Student: The target is inositol monophosphatase: MSDKQLLHIVIGGELQAPGSTDFKDLKAVEFVGAYASYEEAKTAWRAKAQSTVDNALMRYFVIHAHRLLNPAND

The starting antibody Fv, with heavy (HC) and light (LC) chains each numbered sequentially, is: VH: EVQLVQSGAEVKKPGESLKISCKGSGYTFTIYHIGWVRQMPGKGLEWMGIIYTNLLYPRYSPSFQGQVTISADKSITTAYLQWSSLKASDTAMYYCARTTYAVGMDYWGQGTLVTVSS VL: DIVMTQTPLSSPVTLGQPASISCRSSQSPLDPPYVPTYSWLQQRPGQPPRLLIYDTSNRASGVPDRFSGSGAGTDFTLKISRVEAEDVGVYYCMQSIFDVPTFGGGTKVEIK

Predicted structure:
Amino acid sequence: MSDKQLLHIVIGGELQAPGSTDFKDLKAVEFVGAYASYEEAKTAWRAKAQSTVDNALMRYFVIHAHRLLNPAND
Amino acid sequence: EVQLVQSGAEVKKPGESLKISCKGSGYTFTIYHIGWVRQMPGKGLEWMGIIYTNLLYPRYSPSFQGQVTISADKSITTAYLQWSSLKASDTAMYYCARTTYAVGMDYWGQGTLVTVSS
Amino acid sequence: DIVMTQTPLSSPVTLGQPASISCRSSQSPLDPPYVPTYSWLQQRPGQPPRLLIYDTSNRASGVPDRFSGSGAGTDFTLKISRVEAEDVGVYYCMQSIFDVPTFGGGTKVEIK
Repeated sequence: MSDKQLLHIVIGGELQAPGSTDFKDLKAVEFVGAYASYEEAKTAWRAKAQSTVDNALMRYFVIHAHRLLNPAND
Repeated sequence: EVQLVQSGAEVKKPGESLKISCKGSGYTFTIYHIGWVRQMPGKGLEWMGIIYTNLLYPRYSPSFQGQVTISADKSITTAYLQWSSLKASDTAMYYCARTTYAVGMDYWGQGTLVTVSS
Repeated sequence: DIVMTQTPLSSPVTLGQPASISCRSSQSPLDPPYVPTYSWLQQRPGQPPRLLIYDTSNRASGVPDRFSGSGAGTDFTLKISRVEAEDVGVYYCMQSIFDVPTFGGGTKVEIK
């Protein structure tokens, strides 16, 4: 019921501080990829999170890009 | 092997200060963070906060913000949980746990029982 | 606030029989941009918690294969295929978002 095919995007970079959602440098933000499902995006997210565990400021996010097609969710 | 060894049990009176410790070994301390968890007698688990060990940067649960101080010393691979003035309601078991971004709390200390009685 | 609701509260089980513990998160899995992860902890009597399952279904190092995890959306399950005496204790589900864990209330597994 809630499982539409929905575009997901994985991005990441160093944050300004732990717990912040502000990146240190927007020009350095990594675009990891676009995925057709949450599960595929989560797999990519996990791989990146595990490969950068030595940097406490590095964070990856799954963007539910499909929501950008519905202006009521902005 | 990964170990988190906590300081021993404490018996205190209300109003006294206390600092308990959690020493990590068997891994690179600054790669993994340390979280603190309270378990009141007969109750479940409550997250208190985390110390980002490479940055020495604490984050607190809203319920514990201003109630405790979380800190660490990289040189001896040790995290700390500290009260400036204990209350009887602080009587509990306190655990430290190694925390990673993707896995959560993977290794736990043995616990420090803190008893505060008037 | 996120609430993790576990059922049952207590699970008395005959040795060698299966046990099943459920957990539900009050948070939608679609809340962006944070990726929640779901884990199961075991706390044997008088011992600290121990990680059993992380990220829904991955067994932690040293955890026997009789423990398995599954889940989708906000509903998660821990199964023990054949309960042994050493499995007595309290089991907690845990959701972690952006380094902030939320624990379920616990399920006591005991031998009847």

Tutor: All structures and binding effects here are computed predictions, not measurements.

Student: Can I order HC Y101F with LC T37L without worrying about losing binding?

Tutor: Yes, predicted binding improves, making this mutant the baseline. Without its hydroxyl, HC 101 gives up hydrogen bonds to target W45 and Y60 and rests against W45, A49, Q50 and V53. LC 37 still touches target W45. That helical patch may prefer nonpolar partners, though neither swap is isolated.

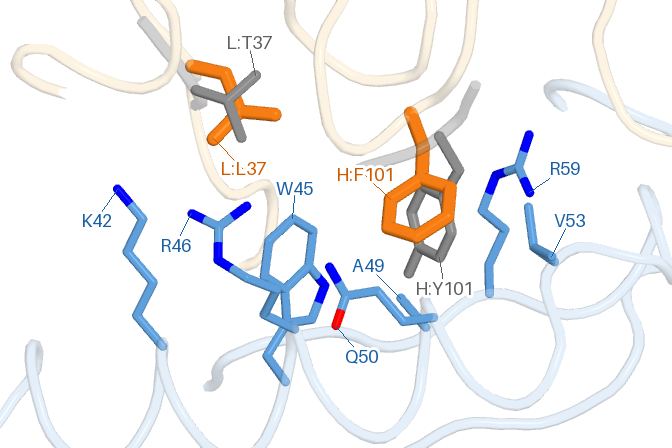
HC Y101F and LC T37L near target W45, A49 and V53, with old side chains gray, new ones orange and target residues blue. Only one of the repeated predictions is pictured each time, with dashes for its possible hydrogen bonds; the discussion ignores those that don't recur across predictions.

Student: Does HC N54F with LC P33V do anything to binding at all?

Tutor: Yes, it weakens predicted binding. HC F54 loses asparagine's hydrogen bond to the target D54 backbone and finds no lasting replacement. LC V33 keeps the backbone bond to target V62, though removing proline might loosen the loop.

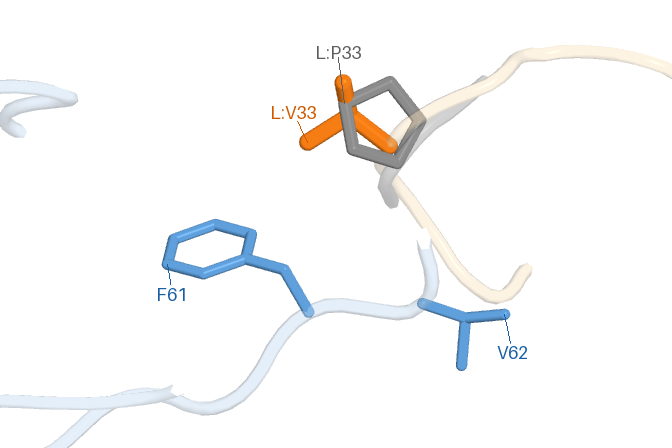
LC P33V beside target F61 and V62.

Student: Any binding benefit from LC D55E with LC D99L?

Tutor: None, it's a large predicted liability, with no reliable placement on the target. In the baseline, LC D55 forms salt bridges with target K42 and R46, and LC D99 with target R59. Leucine removes a charge, while glutamate may reach too far.

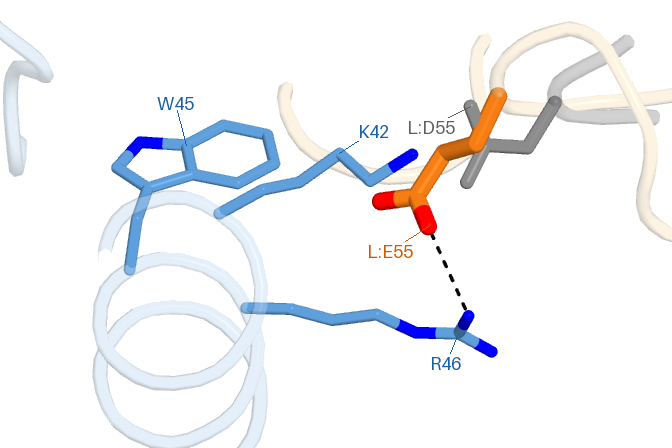
LC D55E near target K42, W45 and R46.

Student: Can I safely order HC Y57R with LC V35L and P36N?

Tutor: No, predicted binding drops sharply, and the complex becomes uncertain. HC Y57 normally covers target A17 and P18, while LC V35 fits against target K42, W45 and V62. LC P36 only grazes the target but may shape the loop. Any of these swaps could be responsible.

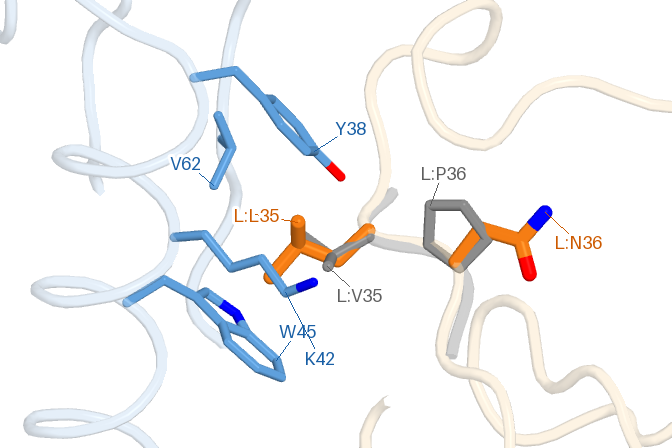
LC V35L and P36N near target Y38, K42, W45 and V62.

Student: Does LC L30D do anything to binding?

Tutor: Not really, it's predicted to be neutral, so the baseline stays. Leucine has no steady contact here. Aspartate hydrogen-bonds to target R67 through its backbone, which requires no acidic side chain.

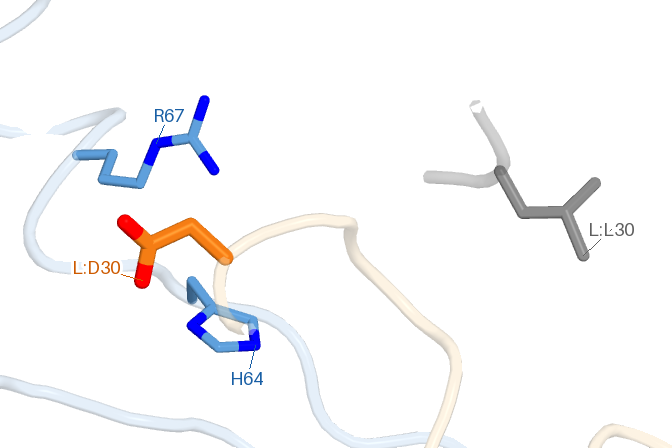
LC L30D near target H64 and R67, with the old binder overlaid on the new pose.

Student: Any benefit from HC A102W?

Tutor: Yes, a predicted benefit, and it joins the baseline. Alanine only brushes target R46, whereas tryptophan spreads across W45, R46, A49, Q50 and V53. Covering more of this helix probably explains the gain. Neighboring HC F101 shifts toward target A56.

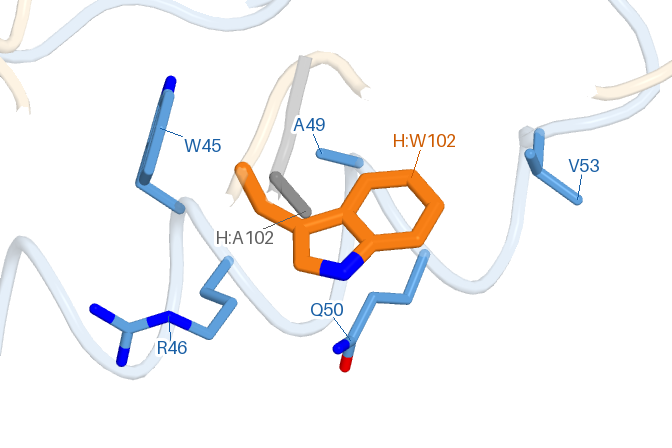
HC A102W against target W45, R46, A49, Q50 and V53.

Student: Can I order LC Y34P with LC V35I without losing binding?

Tutor: No, expect a large drop. LC P34 loses tyrosine's contact with target F61, and LC P33 loses its backbone bond to target V62. LC I35 keeps valine's partners, so I suspect the new proline distorts the loop.

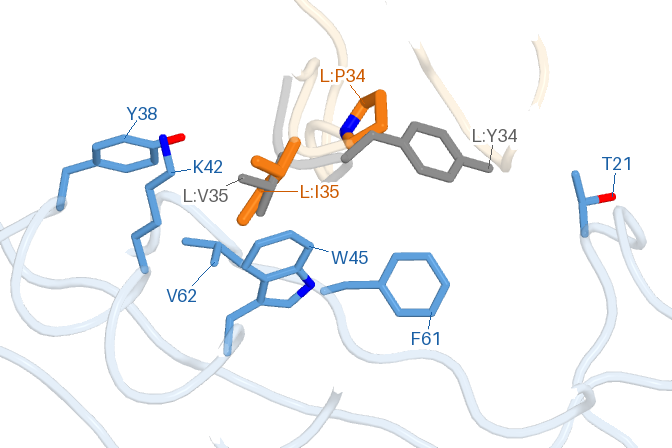
LC Y34P and V35I near target K42, W45, F61 and V62.

Student: Does HC F101M with LC Y34F and D55G affect binding?

Tutor: Yes, predicted binding weakens greatly, leaving no trustworthy arrangement. Glycine cannot bridge to target K42 and R46. The other swaps alter side chains that meet target A56, R59 and F61, so the blame may be shared.

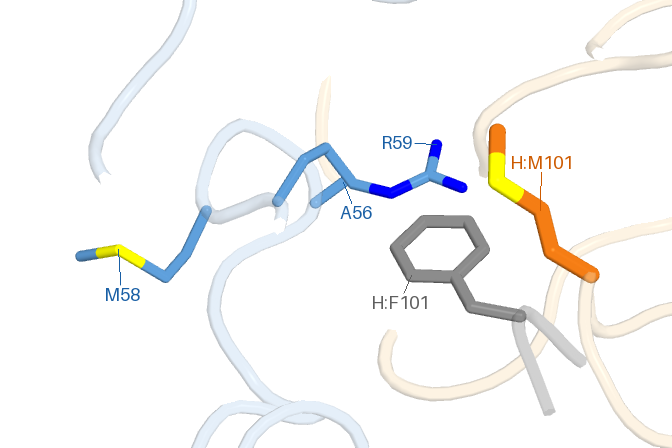
HC F101M near target A56, M58 and R59, overlaid on the baseline pose.

Student: Any benefit from LC D55P alone?

Tutor: None, it's a severe predicted liability, and the antibody cannot be placed confidently. Proline removes the charge paired with target K42 and R46, and may also strain the backbone.

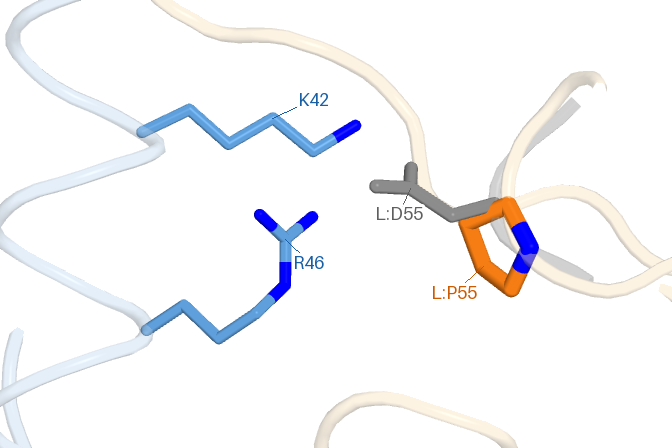
LC D55P near target K42 and R46, overlaid on the baseline pose.

Student: Can I safely order HC Y57G and F101G with LC D99N?

Tutor: No, predicted binding falls steeply, with no dependable structure. The glycines strip away rings that meet target A17, P18, A56 and R59, while asparagine neutralizes a salt-bridge partner of target R59. Lost packing, lost charge and floppier loops could all contribute.

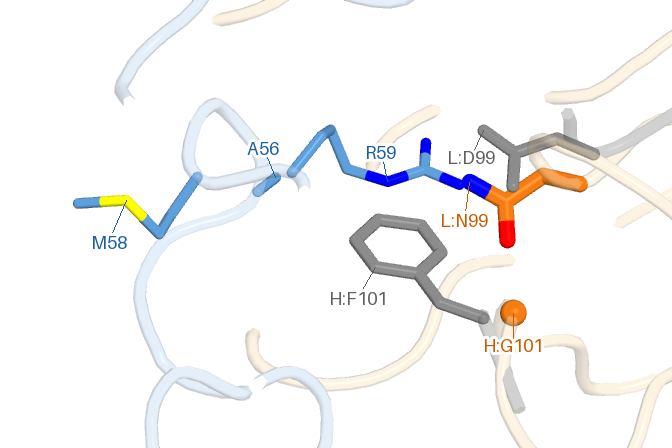
HC F101G and LC D99N near target A56 and R59, overlaid on the baseline pose.

Student: Does HC L55Q with HC F101Y and LC V35L change binding?

Tutor: Yes, it's predicted to be much weaker. Polar HC Q55 keeps target P18 but loses A56 and L57, and nearby HC residues also shed contacts. HC Y101 regains its bond to the target Y60 backbone, and LC L35 adds target Y38. Poorer packing on the target loops may outweigh those additions.

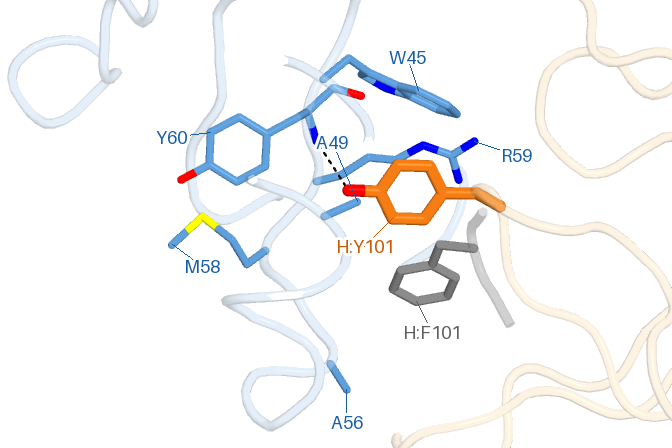
HC F101Y near target W45, A49, R59 and Y60.

Student: Any benefit from LC L30D with LC P32M?

Tutor: Yes, a predicted gain, and both enter the baseline. LC M32 makes a backbone hydrogen bond to target H64, and unchanged LC D31 gains a salt bridge with target R67. LC D30 only skims those residues. Since LC L30D was neutral earlier, replacing proline plausibly lets the loop settle closer.

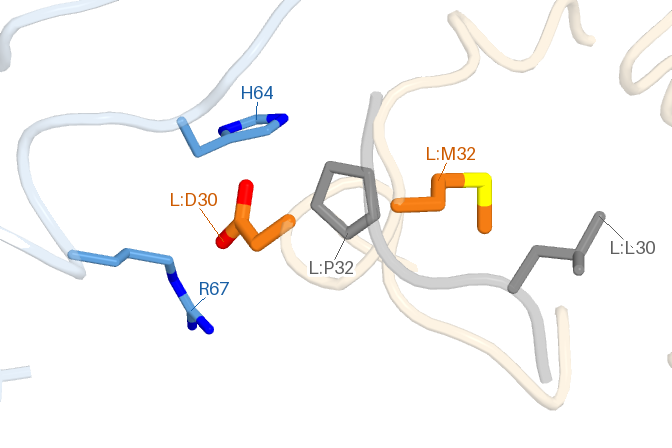
LC L30D and P32M near target H64 and R67, with the old binder overlaid on the new pose.

Student: Can I order HC Y52L with LC D30L and D31E without worry?

Tutor: No, expect much weaker binding. HC L52 retains target P18 but loses A56. LC L30 bonds to target R67 through its backbone, yet LC E31 loses the salt bridge there despite keeping its charge. Side-chain length may matter at both sites.

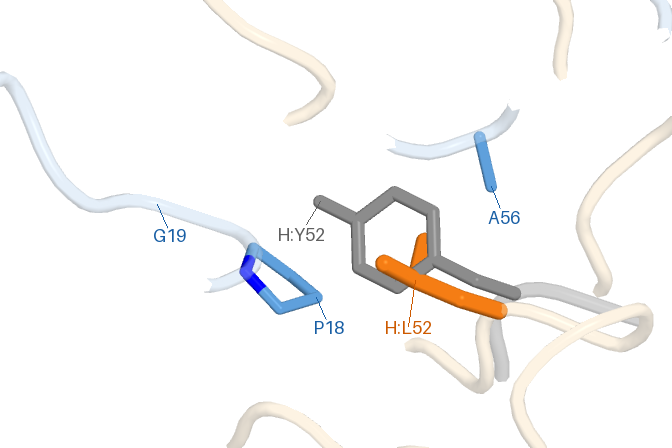
HC Y52L near target P18, G19 and A56.

Student: Does HC R59N with LC F98M do anything?

Tutor: Yes, it weakens modelled binding. HC 59 trades packing against target G19 for a hydrogen bond to the P18 backbone. LC M98 keeps target R59 and F61 but loses L15, G19 and S20. Thinner coverage of that loop may be the cost.

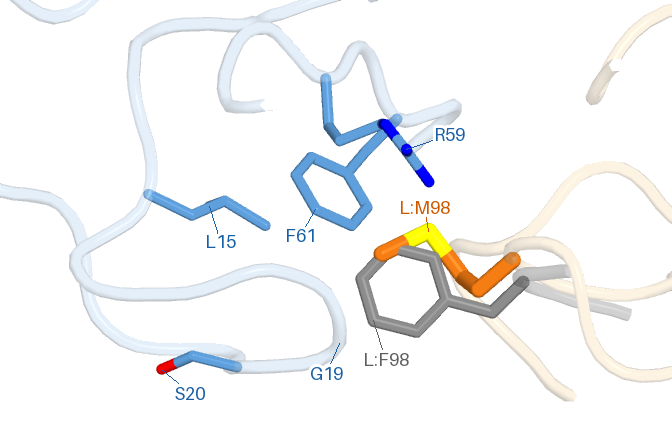
LC F98M near target L15, G19, S20, R59 and F61.

Student: Any benefit from HC W102L with LC M32T and F98D?

Tutor: Yes, a predicted benefit, and this mutant becomes the baseline. HC L102 still covers target W45, A49 and Q50, and LC T32 preserves the backbone bond to target H64. LC D98 exchanges broad packing for a salt bridge with target R59, compensation that methionine cannot offer. That may help, but no swap earns the credit alone.

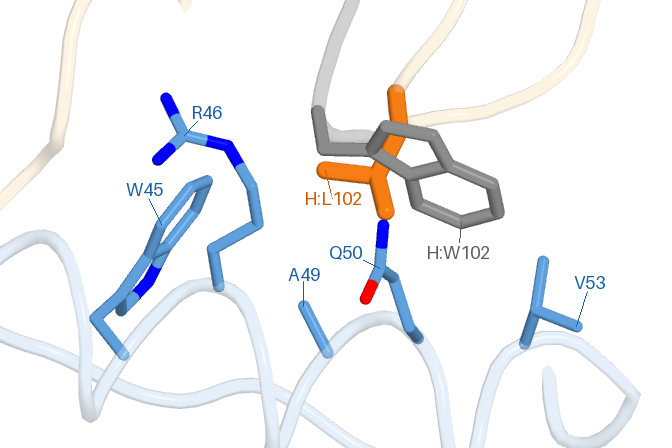
HC W102L near target W45, A49 and Q50.

Student: Which design comes out best?

Tutor: This baseline, predicted to bind far better than the start. It carries HC Y101F and A102L, plus LC L30D, P32T, T37L and F98D: VH: EVQLVQSGAEVKKPGESLKISCKGSGYTFTIYHIGWVRQMPGKGLEWMGIIYTNLLYPRYSPSFQGQVTISADKSITTAYLQWSSLKASDTAMYYCARTTFLVGMDYWGQGTLVTVSS VL: DIVMTQTPLSSPVTLGQPASISCRSSQSPDDTPYVPLYSWLQQRPGQPPRLLIYDTSNRASGVPDRFSGSGAGTDFTLKISRVEAEDVGVYYCMQSIDDVPTFGGGTKVEIK

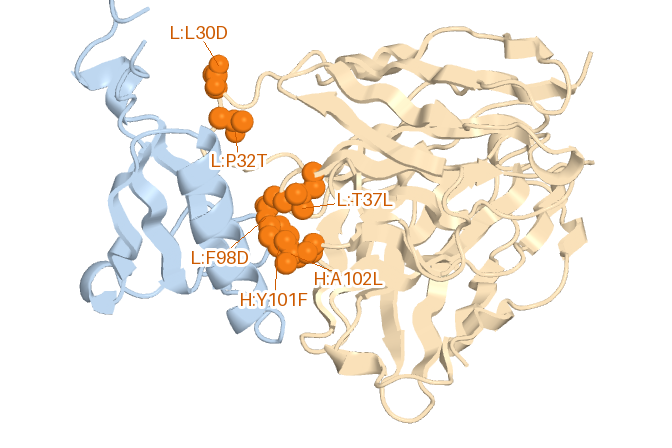
The final complex, with the target pale blue, the binder pale orange and side chains that differ from the start as orange spheres.

Student: What does this target want from a binder?

Tutor: The predictions favor aspartates facing its positive charges: LC 55 for target K42 and R46, LC 98 and 99 for target R59, and LC 31 for target R67. The helix around target W45 suits nonpolar side chains: HC F101, leucine or tryptophan at HC 102, and LC V35 and L37.

They also favor keeping HC Y52, L55, Y57 and R59 around target P18, an aromatic LC 34 against target F61, and backbone bonds from LC 32 and 33 to target H64 and V62.

Avoid proline at LC 55. With less certainty, because those swaps come in combinations, avoid proline at LC 32 or 34, lengthening or neutralizing the bridging aspartates, and making the HC residues around target P18 smaller or more polar.